Engineer: The target is UPF0102 protein EYQ27_14335 from Gemmatimonadota, possibly just one domain of it: MAVSPHHGPHALGRRGEQLAIQYLSAAGWTILAGNYRFGRREVDLVVRRAGLIAFVEVKTRAGDGYGRPEDALTWKKRREIEAVAAEYLVRHPVHEAQIRFDVIAIEVGPDRGVTRLEHIEDAWRPGWR

The starting minibinder is: DDEILRKKVREFLEADDFEGALKYLRELAKKPLSSKEARSVRRFYSFILGIVSNDDERRRRSR

The predicted pose of the binder on its target:
Amino acid sequence: MAVSPHHGPHALGRRGEQLAIQYLSAAGWTILAGNYRFGRREVDLVVRRAGLIAFVEVKTRAGDGYGRPEDALTWKKRREIEAVAAEYLVRHPVHEAQIRFDVIAIEVGPDRGVTRLEHIEDAWRPGWR
Amino acid sequence: DDEILRKKVREFLEADDFEGALKYLRELAKKPLSSKEARSVRRFYSFILGIVSNDDERRRRSR
């Protein structure tokens, strides 16, 4: 209870993650882990639906900026998530599940809640073309 | 018995040594393996190789 829920940078991120969990659960995904860590690397969510496990990064922005929240996802962060996914695959018996990397982009207004929530499925992968 | 190979691969990943993991998996594939071990080797190798190849492709495009 150290910061206002709608005035701090990490409070916005926590809110975005909570909204993403609500969205994914309502869409039929099982949340396997939140804030899954491997060493210093972390991905926001690991989720499963049928034979698919998605590693999901949540990007949240307050509503009057330019650019989309997903544009802030750097190449370095993508590589970190891929390394986390490799460790997850090695550590857990995932039994032929497909692995996918997704982004949930969220924009919130000053006092009005969510103005955009988009689940960008298959947002990147090795060898994309 | 794929627990030992999983532990070794995880140690390479923890050290950020993706090429070491690939080398380990290649050497392991030369030995007799159970069906479970062989499946794990193929899956981990393919995935980690994809990460290494993806990094190289992204670096070329980012320039």
């Amino acid at each position: 209870m150290a910061v206002s829920p709608h005035h701090g940078p990490h409070a916005l991120g926590r809110r975005g993650e909570q909204l993403a969990i609500q969205y994914l659960s309502a869409a039929g995904w099982t949340i396997l882990a939140g804030n899954y860590r491997f060493g210093r690397r972390e991905v926001d969510l690991v989720v499963r639906r049928a034979g698919l496990i998605a590693f999901v990064e949540v990007k949240t922005r307050a509503g009057d900026g330019y650019g989309r929240p997903e544009d802030a996802l750097t190449w370095k962060k993508r590589r970190e998530i891929e390394a986390v996914a490799a460790e997850y695959l090695v550590r857990h018996p995932v039994h032929e599940a497909q692995i996918r990397f997704d982004v949930i982009a969220i924009e919130v207004g000053p006092d009005r809640g969510v103005t955009r929530l988009e689940h960008i499925e298959d947002a990147w992968r090795p060898g994309w073309r | 018995d794929d627990e030992i190979l999983r532990k070794k691969v995880r140690e390479f990943l923890e050290a950020d040594d993706f090429e070491g993991a690939l080398k380990y998996l290649r050497e392991l594939a030369k030995k007799p393996l159970s069906s479970k071990e062989a499946r794990s080797v193929r899956r981990f190798y393919s995935f980690i190789l994809g990460i290494v190849s993806n990094d190289d492709e992204r670096r070329r495009r980012s320039r």

All structures and binding effects here are computed, not measured.

What happens with Arg43 to Trp and Phe44 to Asp, both in the binder's third helix?

Analyst: The pair is expected to hurt badly, so the starting design remains the baseline. Binder Arg43 lies against target Leu89 and Glu96 and hydrogen-bonds to the Ala97 backbone, while binder Phe44 covers target Leu89 and Val90. The variant cannot be placed reliably, so its contacts are unknown. Putting a charged Asp on that nonpolar patch is probably costly, though the bulky Trp may contribute.

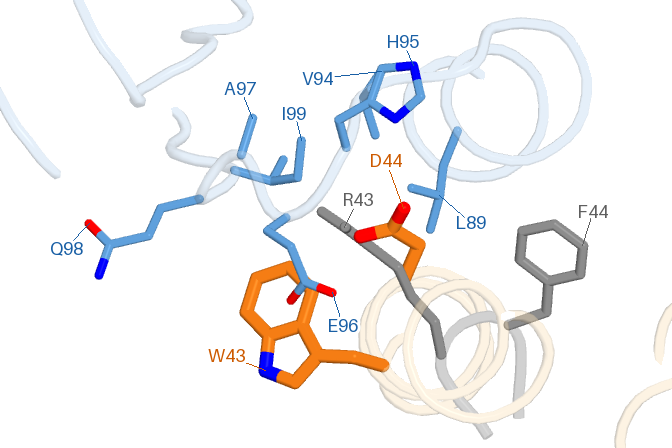
Arg43 to Trp and Phe44 to Asp, overlaid on the earlier pose near target Leu89, Glu96 and Ala97, with old side chains gray, new ones orange and target residues blue. Only one of the repeated predictions is pictured each time, with dashes for its possible hydrogen bonds; only those that persist from model to model count as bonds in the text.

Engineer: What about Phe44 to Leu with Arg58 to His, further along that helix?

Analyst: Predicted binding is about the same, and the baseline stays. Leu44 covers target Leu89 and Val90 as Phe did, suggesting that this patch needs no aromatic ring, and His58 keeps the contact with target Trp75. Elsewhere, binder Arg10 reaches target Val90, and binder Leu13 and Glu14 gain backbone hydrogen bonds to target Arg41, without net benefit.

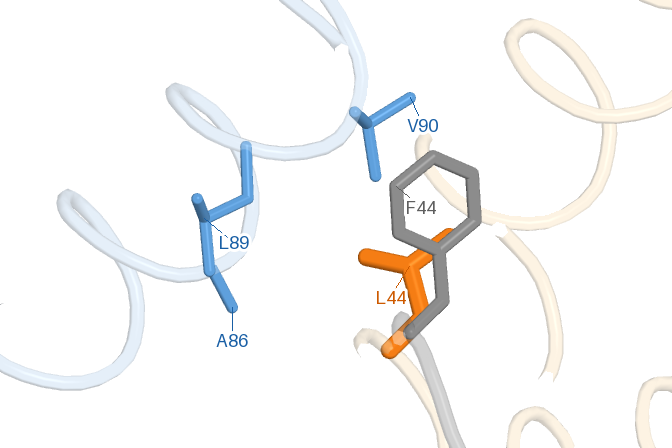
Phe44 to Leu beside target Ala86, Leu89 and Val90.

Engineer: How do Arg43 to Phe and Asn54 to Gly, also in the third helix, fare?

Analyst: This variant outperforms in silico and becomes the baseline. Phe43 gives up the hydrogen bond to target Ala97 and the contact with Glu96, settling against Leu89 and Ile99. Binder Asn54 hydrogen-bonded to target Glu82 and touched Pro126, whereas Gly only grazes target Gly127. Nonpolar packing at position 43 plausibly outweighs the lost hydrogen bonds, but neither replacement is tested alone.

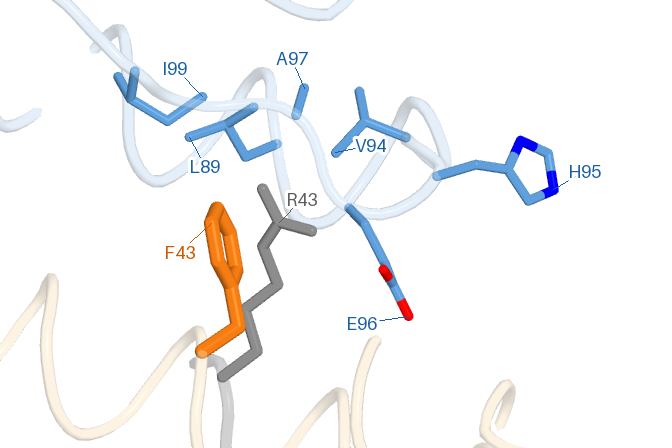
Arg43 to Phe among target Leu89, Glu96, Ala97 and Ile99.

Engineer: And Phe44 to Arg with Phe47 to Met, a helical turn away?

Analyst: They are predicted to weaken binding greatly, and both are dropped. In the baseline, binder Phe47 sits among target Ala85, Ala86, Leu89, Ile99 and Phe101, next to the patch under binder Phe44. No trustworthy binding position emerges for the variant. Arg likely suits that hydrophobic surface poorly, and flexible Met may fill the space less well than a ring.

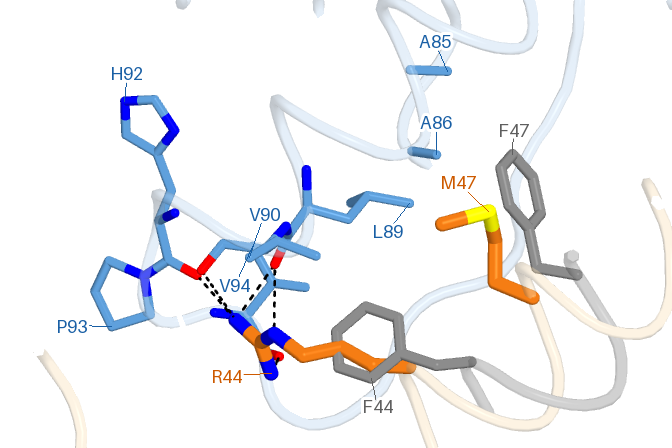
Phe47 to Met and Phe44 to Arg near target Ala85, Ala86, Leu89 and Val90.

Engineer: Suppose the binder takes Leu13 to Pro, Asp16 to Gln, Phe18 to Tyr and Phe47 to Ala.

Analyst: That variant underperforms severely in silico and is discarded, with its placement uncertain. Leu13, in the first helix, had rested on target Phe38 and Ala86. Asp16, in the following loop, formed a salt bridge with target Arg41, and Phe18, in the second helix, met target Arg79 and Ala83. Proline can disrupt a helix, Gln lacks the charge, Tyr adds a hydroxyl and Ala removes a large ring, so several causes are plausible.

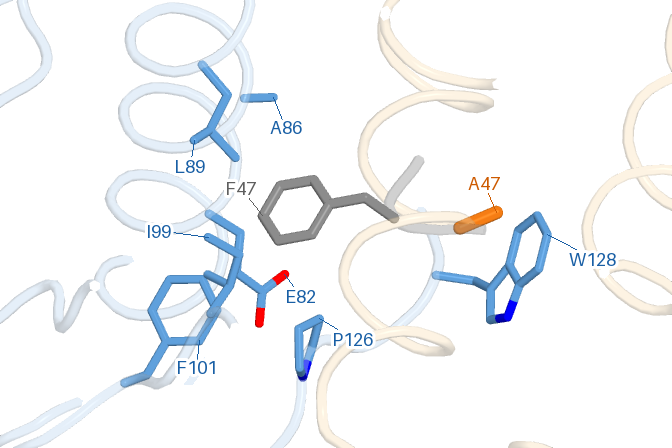
Phe47 to Ala facing target Ala86, Leu89, Ile99 and Phe101.

Engineer: What comes of Arg10 to His in the first helix and Ser53 to Arg in the third?

Analyst: Together they are predicted to strengthen binding, and both join the baseline. Binder Arg10 made a salt bridge with target Glu87 but also sat close to the positive charge of target Arg91. His10 hydrogen-bonds to Glu87 and still contacts target Val90 and Arg91. Being mostly neutral, it may ease the repulsion. Position 53 has no lasting target contact either way, though an indirect contribution remains possible.

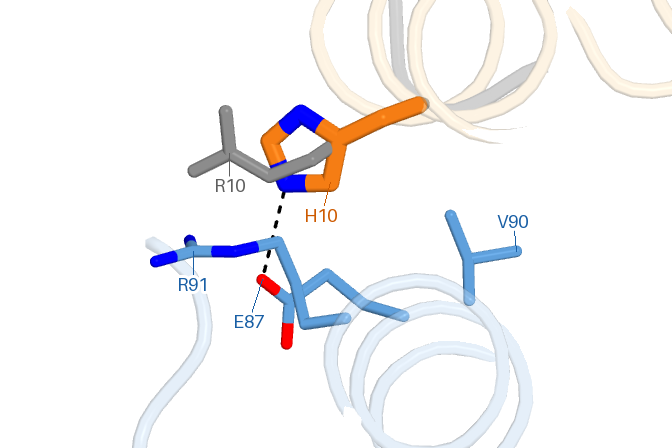
Arg10 to His beside target Glu87, Val90 and Arg91.

Engineer: How about Glu11 to Asp in the first helix, paired with Arg58 to His?

Analyst: This is expected to hurt a great deal, so neither is kept. Position 11 makes no steady contact before or after. His58 stays on target Trp75 but leaves Arg79, which binder Arg58 touched despite their like charges. Binder Arg6 trades packing on target Val90 for Pro93 and a hydrogen bond to the Leu89 backbone, while binder Phe18 reaches target Arg79. These shifts do not clearly explain so large a loss.

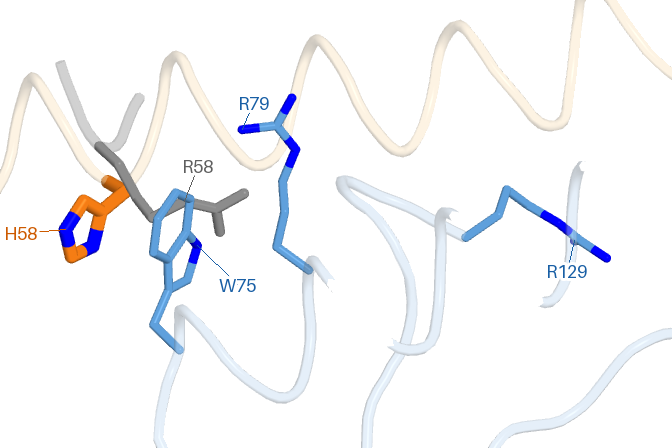
Arg58 to His near target Trp75, Arg79 and Arg129.

Engineer: And if Arg58 to His comes with Glu19 to Ala, in the second helix?

Analyst: Binding is again predicted to weaken sharply, and the baseline holds. His58 retains target Trp75 and loses Arg79, while neither residue at binder position 19 engages the target steadily. The shared His invites suspicion, but it also appeared in an earlier neutral variant, so the cause is unresolved.

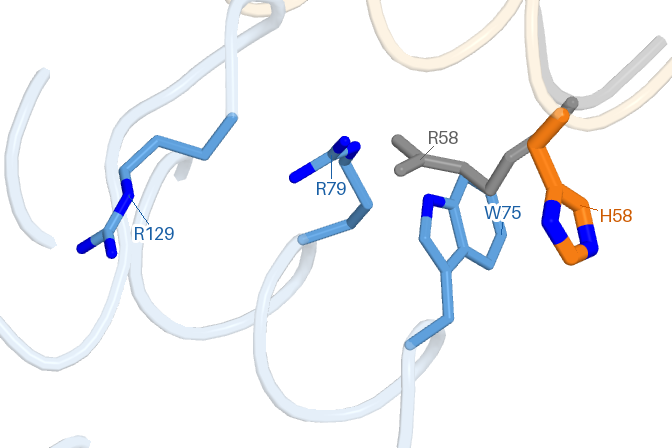
Arg58 to His with target Trp75, Arg79 and Arg129 around it.

Engineer: What do Phe43 to Ile and Glu57 to Trp do in the third helix?

Analyst: They underperform by a wide margin in silico and are set aside. Phe43 lay against target Leu89 and Ile99, but Ile only brushes Leu89. The shorter, branched side chain probably lacks the reach, so being hydrophobic may not suffice here. Neither Glu nor Trp at position 57 holds a target contact, although Trp could still share the blame.

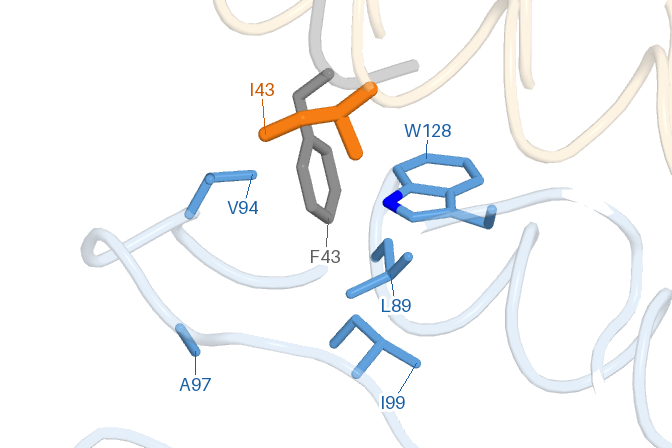
Phe43 to Ile near target Leu89, Val94 and Ile99.

Engineer: Take Leu22 to Val in the second helix, with Phe44 to Leu, Arg58 to His and Arg61 to Leu in the third.

Analyst: The combination is expected to help, and all four enter the baseline. Leu44 preserves the packing on target Leu89 and Val90. His58 keeps target Trp75 while removing a positive charge near Arg79, and binder Arg6 gains contact with target Pro93. Positions 22 and 61 have no persistent contacts before or after. Less repulsion could matter, but the mixed outcomes with His58 suggest that context counts, and no single replacement earns the credit.

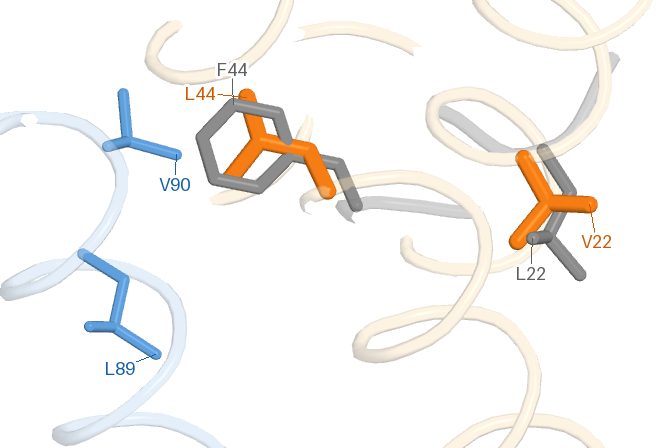
Phe44 to Leu and Leu22 to Val, with target Leu89 and Val90.

Engineer: What follows from Arg39 to His and Asp55 to Ala, both in the third helix?

Analyst: The prediction is weaker binding, so neither carries forward. Arg39 only skims target His95, and His39 is similarly tentative around Val94, His95 and Glu96. Ala55 loses the salt bridge that Asp made with target Arg79, and binder Ile51 also slips away from that arginine. Losing the charge pair is the likelier explanation.

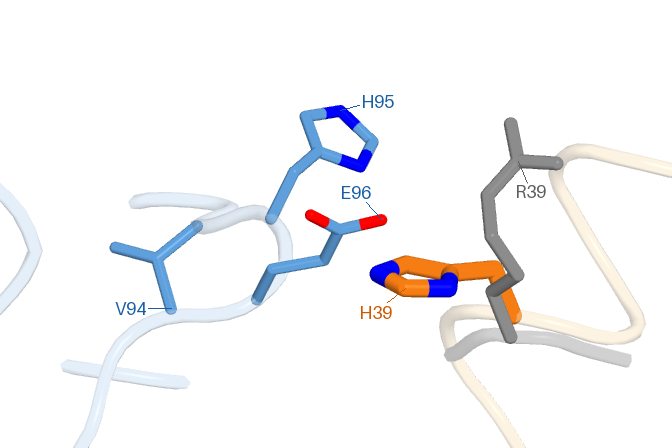
Arg39 to His beside target Val94, His95 and Glu96.

Engineer: Consider Leu13 to Tyr, Leu44 to Gln, Phe47 to Asn and Ile51 to Ser.

Analyst: In silico this underperforms heavily, leaving the baseline unchanged. Binder Leu13 contacted target Phe38, Ala86 and Glu87. Binder Leu44 and Phe47 covered the hydrophobic surface around target Leu89, and Ile51, on the same helix, lay against target Arg79, Glu82 and Pro126. The variant has no dependable bound arrangement, probably because the more polar side chains strip away much of its nonpolar face.

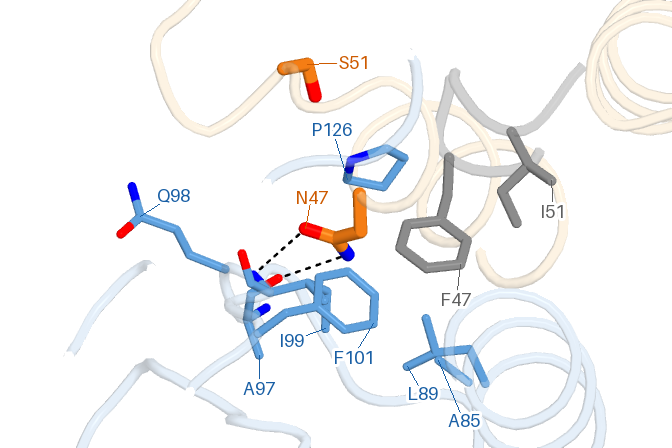
Phe47 to Asn and Ile51 to Ser near target Leu89, Ile99, Phe101 and Pro126.

Engineer: What about Leu13 to Trp with Glu57 to Tyr?

Analyst: These are expected to hurt severely and are not adopted. The modelled complex is too uncertain to show new contacts. Trp may be too large for the place Leu13 occupies between target Phe38, Ala86 and Glu87. Binder Glu57 also forms a salt bridge with target Arg129 in the current baseline, which neutral Tyr cannot reproduce.

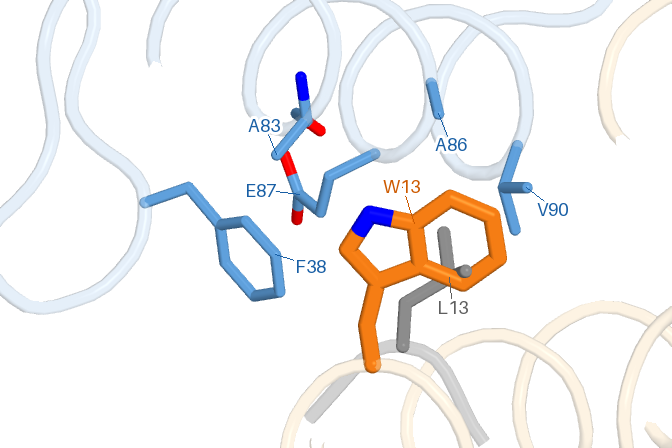
Leu13 to Trp, overlaid on the earlier pose beside target Phe38, Ala86 and Glu87.

Engineer: How does the binder respond to His10 to Tyr, Glu14 to Asp, Asp16 to Trp and Ile48 to Met?

Analyst: Predicted binding weakens greatly, and the baseline stands. Tyr10 touches target Phe38 and Glu87 but loses the hydrogen bond to Glu87 and the contacts with Val90 and Arg91. In the first helix, the shorter Asp14 scarcely reaches target Phe38, where Glu rested. Trp16 leans on target Arg41 and Ala83 without the salt bridge. In the third helix, Met48 meets target Ala86 more fully than Ile did, while Ile51 loses target Pro126. The added packing apparently cannot offset these losses.

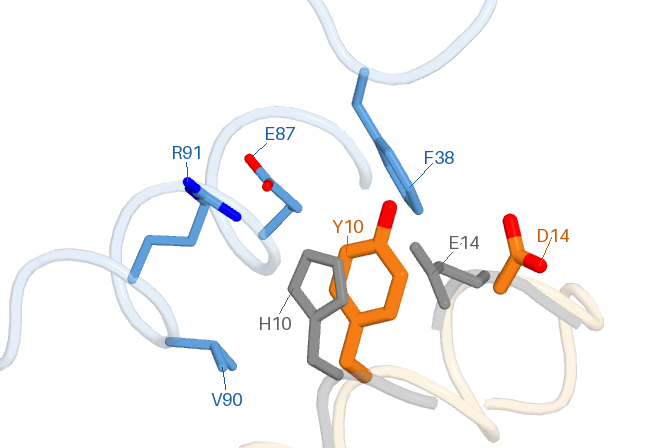
His10 to Tyr and Glu14 to Asp among target Phe38, Glu87, Val90 and Arg91.

Engineer: And Leu28 to Gln and Lys30 to Arg in the second helix, plus Glu57 to Leu and Leu61 to Arg?

Analyst: The variant performs about level with the baseline in silico and does not replace it. Positions 28 and 30 still make no stable target contact. Leu57 gives up the salt bridge to target Arg129 and just brushes Gly127, while position 61, previously free, now grazes Arg129. That bridge may be dispensable, unless the other replacements compensate.

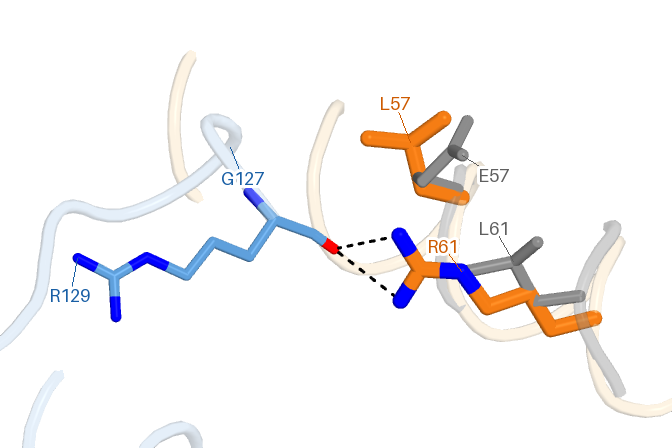
Glu57 to Leu and Leu61 to Arg near target Gly127 and Arg129.

Engineer: What is the effect of Arg6 to Leu, in the first helix, with Ile51 to Lys?

Analyst: The pair is expected to hurt badly and is left out. Binder Arg6 hydrogen-bonded to the backbone of target Val90 and lay against Val90 and Pro93, and a Leu side chain cannot make that bond. Lys51 would bring a positive charge to where Ile met target Arg79, Glu82 and Pro126. Either could matter, but the variant's position on the target is unresolved.

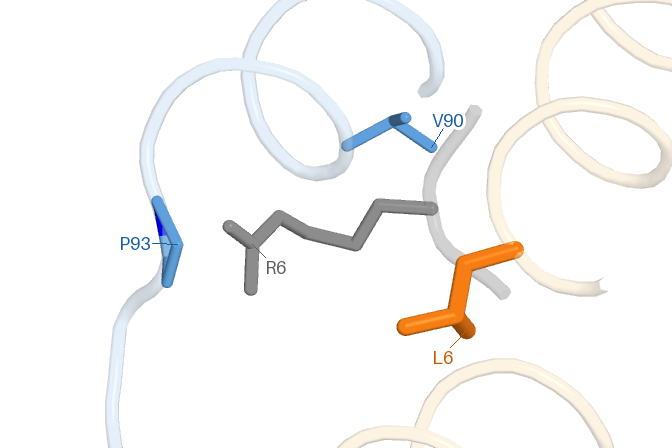
Arg6 to Leu, overlaid on the earlier pose next to target Val90 and Pro93.

Engineer: Which design comes out best overall?

Analyst: The current baseline, which far outperforms the start in silico. It carries Arg10 to His, Leu22 to Val, Arg43 to Phe, Phe44 to Leu, Ser53 to Arg, Asn54 to Gly, Arg58 to His and Arg61 to Leu, and its interface is predicted with confidence.

Its sequence is: DDEILRKKVHEFLEADDFEGAVKYLRELAKKPLSSKEARSVRFLYSFILGIVRGDDEHRRLSR

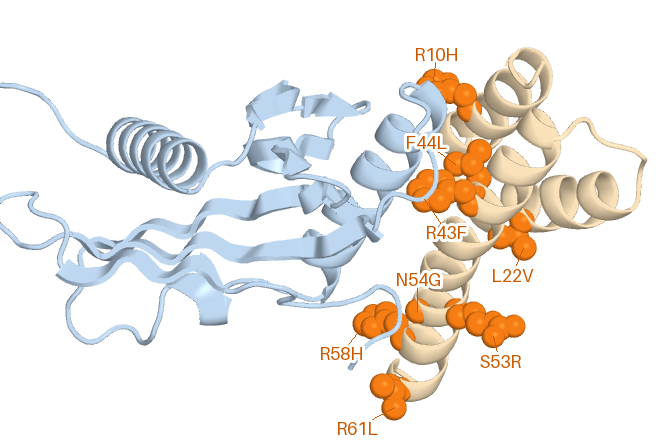
The whole final complex, with the target pale blue, the binder pale orange and side chains that differ from the start as orange spheres.

Engineer: So what does this target want from a binder?

Analyst: The predictions favor a nonpolar face over target Ala86, Leu89, Val90, Ile99 and Phe101. The binder supplies it with Phe at 43 and 47, Leu or Phe at 44, and aliphatic side chains at 9 and 13, while Ile51 extends the packing toward target Pro126.

Around that face, they favor matched polar partners: binder Arg6 for the target's Val90 backbone, His10 for target Glu87, and Asp16 and Asp55 for target Arg41 and Arg79, respectively. Binder His58 covers target Trp75, though its value seems to depend on context.

They disfavor variants with charged or polar residues at binder positions 44, 47 and 51, smaller side chains in place of Phe43 or Phe47, proline or large aromatics at 13, or no acid at 16 or 55. Because the replacements always come in groups, each of these preferences is an inference.